Biochemist: A phenylalanine in one of the target's loops has nanobody side chains gathered around it. The target is a MOSC domain-containing protein from Campylobacterales, possibly just one domain of it.

Target sequence: MKIANVLYVKVGIVTSTKLENSKRKELVSGIKKYPVSKAYLTKTGFIDDFQADLAHHGGENKALFLFSQLTFQKINSHFNNIFDMTNMAYFGENLILSDICEKDICIGDVLKIGETKVQITQPRQPCWKLSVNTNQKEMTKFIFDSGFTGFYAKVLKEGEISQNDEVILEKRTNPNLTIEKLNQLIAFPISDESLVLEALNCKDLGKPFLESLAKKYKLKEKDEQFLSYHE

Starting nanobody: QVQLVESGGGLVQPGGSLRLSCAASGSTSIFDVMGWYRQAPGEQRESVASMTRYGMTYYADSVKGRFTISRDNAKNTVALQMNSLKPEDTAVYYCHAANWYGDTAIQYWGQGTQVTVSS

Backbone model:
Amino acid sequence: MKIANVLYVKVGIVTSTKLENSKRKELVSGIKKYPVSKAYLTKTGFIDDFQADLAHHGGENKALFLFSQLTFQKINSHFNNIFDMTNMAYFGENLILSDICEKDICIGDVLKIGETKVQITQPRQPCWKLSVNTNQKEMTKFIFDSGFTGFYAKVLKEGEISQNDEVILEKRTNPNLTIEKLNQLIAFPISDESLVLEALNCKDLGKPFLESLAKKYKLKEKDEQFLSYHE
Amino acid sequence: QVQLVESGGGLVQPGGSLRLSCAASGSTSIFDVMGWYRQAPGEQRESVASMTRYGMTYYADSVKGRFTISRDNAKNTVALQMNSLKPEDTAVYYCHAANWYGDTAIQYWGQGTQVTVSS
């Protein structure tokens, strides 16, 4: 079933960012991703990304970063429309997709995109680099607290992805574990115990996200302030 | 010290509406999460609805479409609009707030307000 089109394909180019301080100058290498008409996707990411791609640290489970046009627009609206989705990848995205967002994609979904097949592994977990890359100090917290994260995939079949390729959902094994739901679970780990346990037992869920969720779930079990108040 | 004070509970007929409100005192910062839990006699406490400071929400399936959570971050308040109330909604409703610091949390709970739905 077709669920989206690829609006933009973006690949990394190594750049250098100079850190200024009063006593020394340091060069920090970064990855800026720019639109191309097509790119070849390997098990470790787009072939043009692999030389110095800091955004892909985390192995094969993070080989491809997908972002929704709808999610981009919501972030942009909050920040006074300063971001241009046809430009560099402000959020680290390899693909911008039409029509779908975090509520429409599940962990373990198998997507056919151009010549490739990919499997959805986890929400993006925002880090400090988001705020630096967007020059917005609140960006990292905003992404976490809004759930406008984007999502990662691993590569099942290598090949070329081109602009305007169809995105076809071929398989869904975890219909309760949408990216939106996982973002809710990590923000509200004490709210839905059965879904948290389902996520923690999901073999398709990326290990870094699973470990973060497990830590937050254990905090619920050790909430001494709650126990004292209700005794 | 942080205190959460609920208001707006009471007795209402099935199909009726109530609005719960919770005000926080003793905090100078906006909470990462505010929300509502409920507990009926003999049952486990359950999450009803929660909201982050930037508007991500959670609703229990049993209340989805009937209840609406809202926050006023400037006043450190959270409200729960409860429509189309059913006898199954009868419980003590607790205000909840939390701040997350990486993988640690500080949580706060109110004393509760009774909501009774009966004819």

How do they meet?

Structural biologist: All structures and outcomes here come from computational prediction, not measurement. Numbering runs sequentially along each chain, with no antibody scheme. That phenylalanine is F188. The binder's CDR2 covers it and the helix bearing the target's K141 and D145, while CDR3 reaches the target's K215 and L219. This design is our initial reference.

Biochemist: The first step is D103→N in CDR3, where the aspartate rests against the target's K215. What happens?

Structural biologist: Predicted binding is essentially unchanged, so the reference stays. The asparagine only grazes the target's K215 and L219, the pose shifts, and the binder's Y54 loses a hydrogen bond to the target's E138. The negative charge seems dispensable.

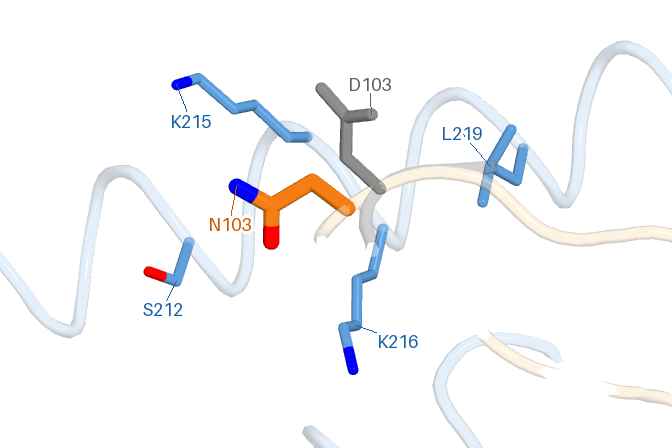
D103→N near the target's K215 and L219, with the old side chain gray, the new one orange and target residues blue. Here and below, any dashes link polar atoms that lie close in one sampled model; the description keeps to bonds found in a majority of the models.

Biochemist: What about Y58→H in CDR2? The tyrosine lies against the target's F188, S191 and D192 and hydrogen-bonds to the S191 backbone.

Structural biologist: That is predicted to weaken binding greatly, and no reliable pose emerges. Histidine is shorter and more polar, so it probably cannot both cover F188 and reach the loop's polar groups.

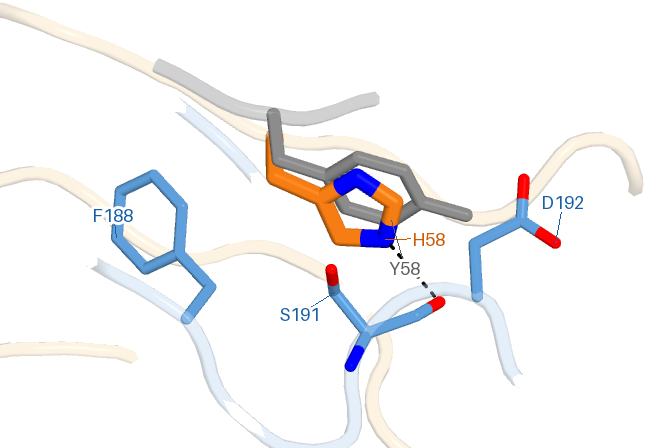
Y58→H with the target's F188, S191 and D192.

Biochemist: The binder's T52 touches the target's D145 and F188 and hydrogen-bonds to the D145 backbone. How does T52→D fare?

Structural biologist: It comes out far behind in the prediction, with no dependable placement. A carboxylate would plausibly be repelled by D145 and poorly solvated against F188, whereas threonine offers a hydroxyl to one and a methyl to the other.

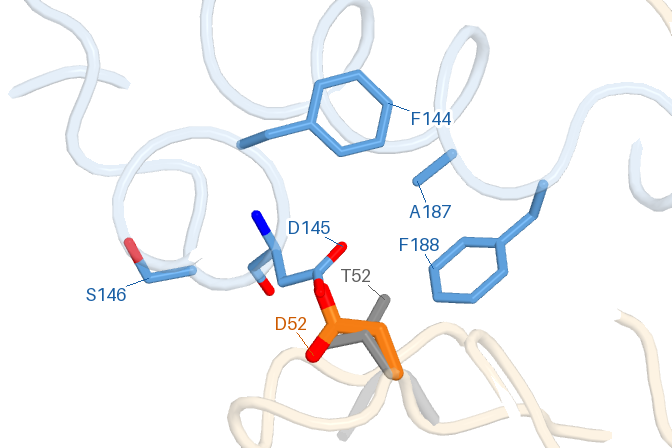
T52→D laid onto the reference pose, with the target's D145 and F188.

Biochemist: And M56→F? This CDR2 methionine nestles among the target's D145, S146, N183, Q184, A187 and F188.

Structural biologist: The mutation is predicted to diminish binding. The pose is uncertain, but I suspect a rigid ring cannot follow a recess that flexible methionine fits.

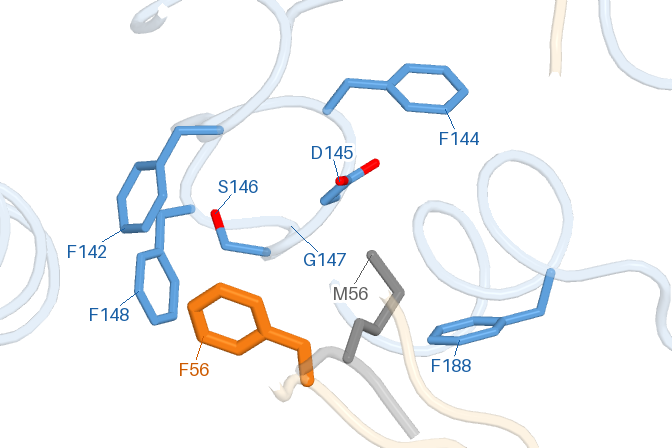
M56→F with the target's D145, S146 and F188.

Biochemist: The binder's S50 also touches the target's F188. What does S50→Y do?

Structural biologist: It is predicted to be very harmful, leaving no trustworthy arrangement of the complex. Tyrosine is likely too large for the space beside F188. The starting design remains the reference.

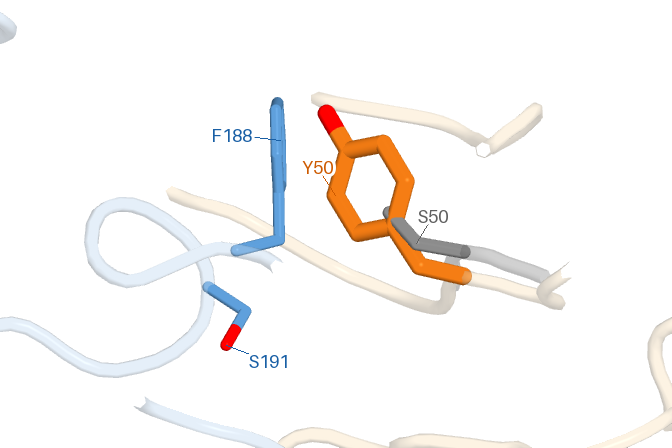
S50→Y with the target's F188 and S191.

Biochemist: Next is R53→Y in CDR2. The arginine lies against the target's K141, with their positive charges close together.

Structural biologist: This one is predicted to strengthen binding and becomes the reference. Tyrosine keeps the K141 contact, and the binder's D32 no longer sits close to the like-charged D145 of the target. The likely benefit is less repulsion, with a neutral ring now lying along the lysine.

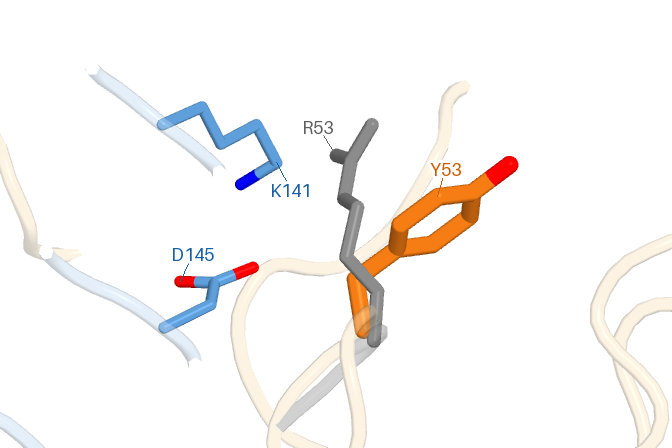
R53→Y with the target's K141 and D145.

Biochemist: In this reference, CDR3's Y101 contacts the target's F144 and D145 and hydrogen-bonds to D145. What of Y101→W?

Structural biologist: Tryptophan comes out behind in the prediction, so tyrosine stays. It keeps F144 but loses D145, and the pose shifts, bringing the binder's R45 against the target's F226. Presumably the larger ring does not make up for the missing hydrogen bond.

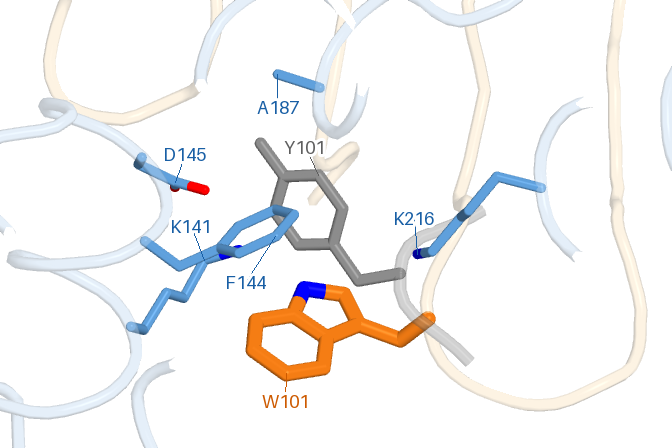
Y101→W with the target's F144 and D145.

Biochemist: Take Y54→H. This CDR2 tyrosine touches the target's H78, K141, F142 and D145, hydrogen-bonds to E138, and bonds to D145 through its own backbone.

Structural biologist: The prediction is for weaker binding. Histidine retains K141, F142 and a hydrogen bond to D145, but loses H78 and E138. The smaller ring appears to fall short of the far side of this site.

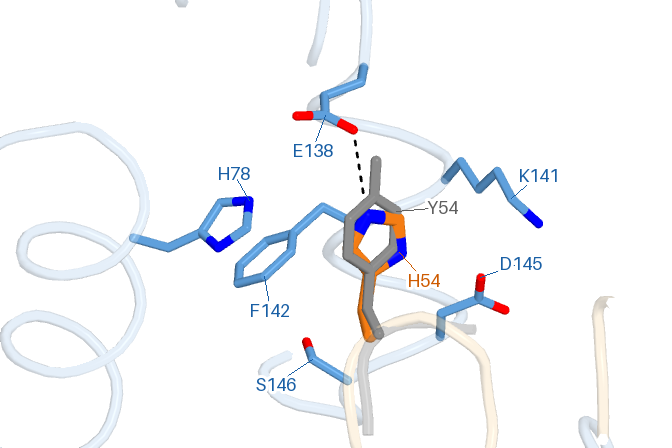
Y54→H with the target's H78, E138, K141, F142 and D145.

Biochemist: CDR3's I106 has no consistent contact with the target. How about I106→D?

Structural biologist: It is predicted to diminish binding sharply, and the complex has no reliable pose. The contacts don't explain this. Isoleucine may support the CDR3 conformation, or the new charge may be unwelcome near the target's E224.

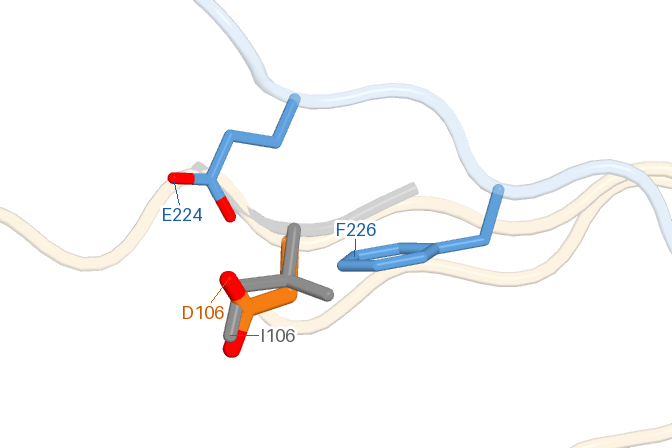
I106→D laid onto the reference pose, with the target's E224 and F226.

Biochemist: What about G102→S, where the binder's glycine just brushes the target's K216 and L219?

Structural biologist: That is predicted to be harmless, though no help, and is not kept. Serine makes no lasting target contact, and the binder's K64 is no longer close to the target's K181. The loop apparently tolerates a small side chain here.

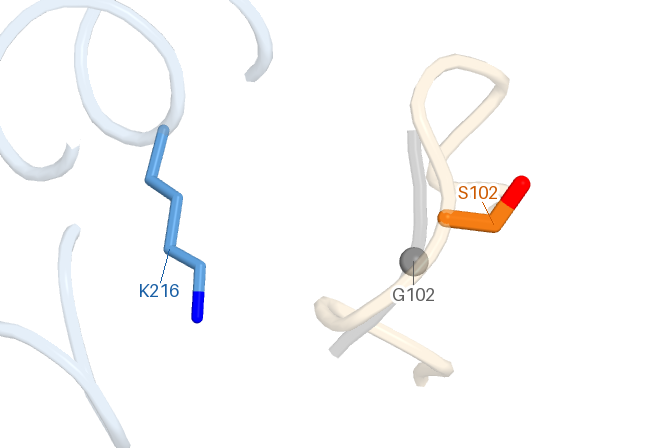
G102→S with the target's K216.

Biochemist: Now M56→K. The binder's methionine currently contacts the target's D145, S146, N183, Q184 and F188, with a backbone-to-backbone hydrogen bond to D145.

Structural biologist: Lysine is predicted to weaken binding severely, with no credible pose. It is flexible, but burying its charge probably costs more than nearby D145 can repay. Together with the phenylalanine result, this suggests the recess needs a side chain both pliable and uncharged.

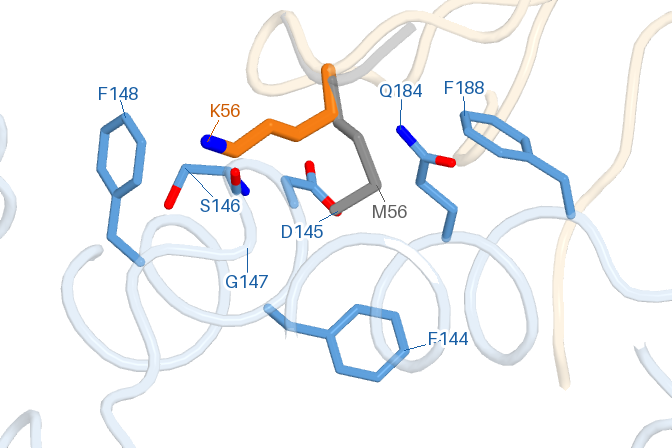
M56→K laid onto the reference pose, with the target's D145, S146, Q184 and F188.

Biochemist: And Y54→L, replacing the binder's ring that meets the target's H78, E138, K141, F142 and D145?

Structural biologist: Leucine falls far behind in the prediction and yields no dependable pose. Since histidine costs less, I infer that a flat ring matters here, and that tyrosine's length adds to the fit. The reference still carries only R53→Y.

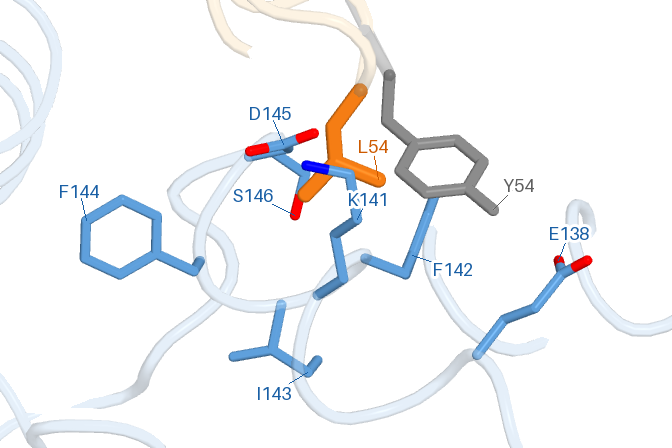
Y54→L laid onto the reference pose, with the target's E138, K141, F142 and D145.

Biochemist: The next step is S50→P, at the binder's serine against the target's F188.

Structural biologist: It is predicted to boost binding substantially and joins Y53 in the reference. Proline still touches F188. The binder's Y58 gains contacts with the target's K181 and Q184, and trades its hydrogen bond to the S191 backbone for one to D192. A compact nonpolar ring probably suits F188 without the crowding tyrosine would cause, and may reshape the strand to reposition Y58.

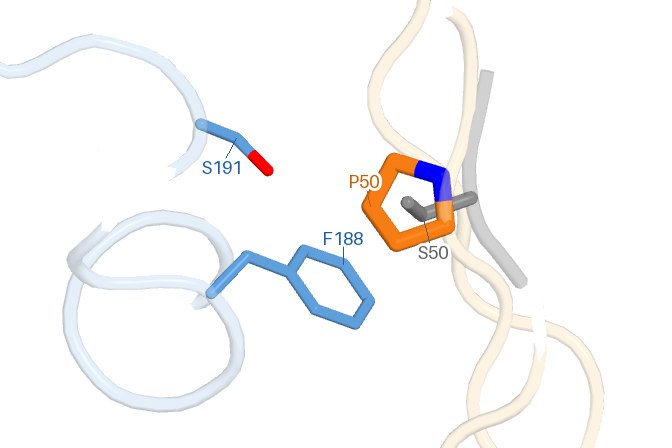
S50→P with the target's F188 and S191.

Biochemist: CDR3's A98 makes no regular target contact. What does A98→L do?

Structural biologist: Leucine is predicted to be helpful and is carried forward. It only skims the target's L219, but the binder's W100 gains contact with the target's P189, and the binder's A105 with L219. Meanwhile the binder's Y37 and Y58 lose the target's I190 and S191, respectively. The effect may be indirect, with leucine settling CDR3 onto a hydrophobic patch.

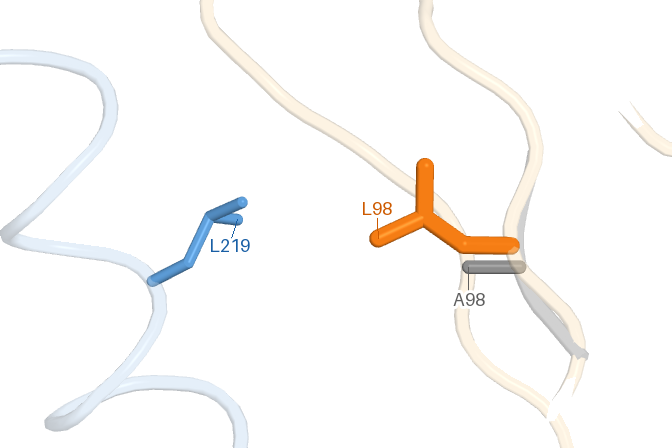
A98→L with the target's L219.

Biochemist: How about T52→H? The binder's threonine still touches the target's F188 and D145 and hydrogen-bonds to the D145 backbone.

Structural biologist: The prediction puts it far behind, without a reliable pose. As with aspartate, threonine's hydroxyl and methyl are gone, and this tight spot probably has no room for a ring.

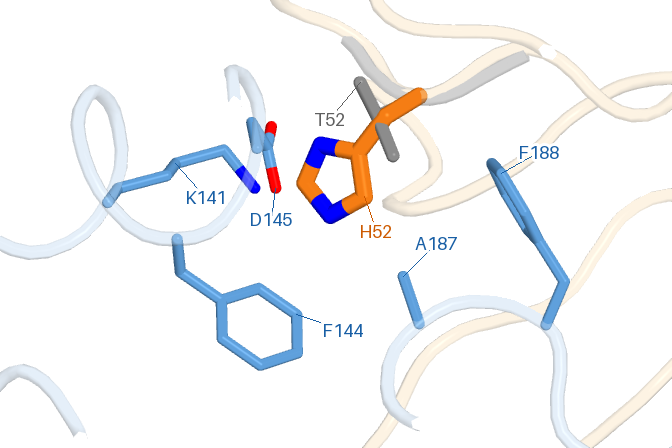
T52→H laid onto the reference pose, with the target's D145 and F188.

Biochemist: Consider Y53→F. The binder's tyrosine lies on the target's K141, and its backbone hydrogen-bonds to D145.

Structural biologist: Predicted binding holds level, so the reference keeps tyrosine. Phenylalanine preserves both interactions, and the binder's R45 picks up the target's F226. The hydroxyl evidently adds little, consistent with a neutral ring being enough.

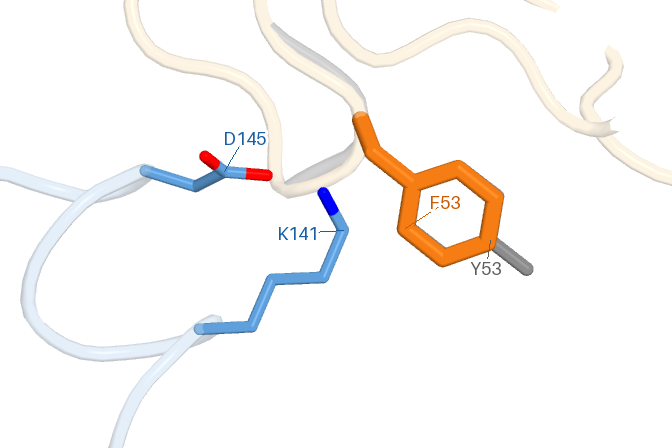
Y53→F with the target's K141 and D145.

Biochemist: And I30→V in CDR1, where isoleucine makes glancing contact with the target's K141?

Structural biologist: It makes no appreciable difference in the prediction and is not adopted. Valine has no persistent target contact, suggesting that the touch on K141 contributes little.

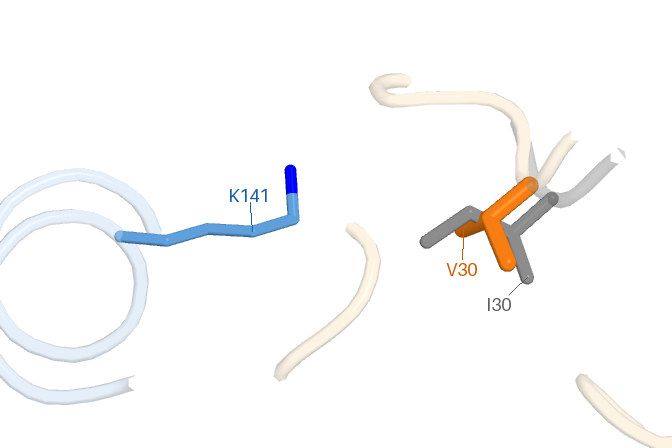
I30→V with the target's K141.

Biochemist: Which design is best overall?

Structural biologist: The one combining R53→Y, S50→P and A98→L. It comes out far ahead of the start in the prediction, with a confidently modelled interface.

Final nanobody: QVQLVESGGGLVQPGGSLRLSCAASGSTSIFDVMGWYRQAPGEQRESVAPMTYYGMTYYADSVKGRFTISRDNAKNTVALQMNSLKPEDTAVYYCHALNWYGDTAIQYWGQGTQVTVSS

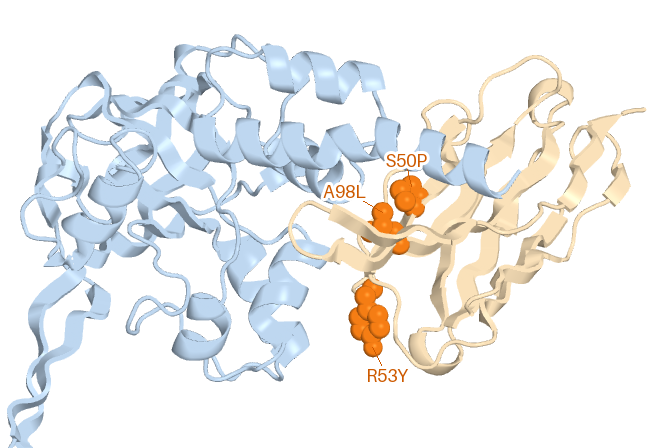
The final complex, with the target pale blue, the binder pale orange and side chains that differ from the start as orange spheres.

Biochemist: So what does this target want from a binder?

Structural biologist: The predictions favor a close-fitting CDR2 over the target's F188 and D145. On the binder, that means compact proline at 50, threonine's hydroxyl and methyl at 52, flexible, uncharged methionine at 56, and long aromatic tyrosines at 54 and 58. The target's K141 is best met by a neutral ring at binder position 53, alongside a salt bridge from the binder's D32, which no mutation tests.

In CDR3, the predictions favor leucine at 98, apparently helping the loop cover the target's P189 and L219, and keeping Y101 and I106. Binder positions 30, 102 and 103 tolerate the conservative mutations tried. They argue against bulky rings at 50, 52 and 56, shorter side chains at 54 and 58, tryptophan at 101, negative charge at 52 or 106, and positive charge at 53 or 56.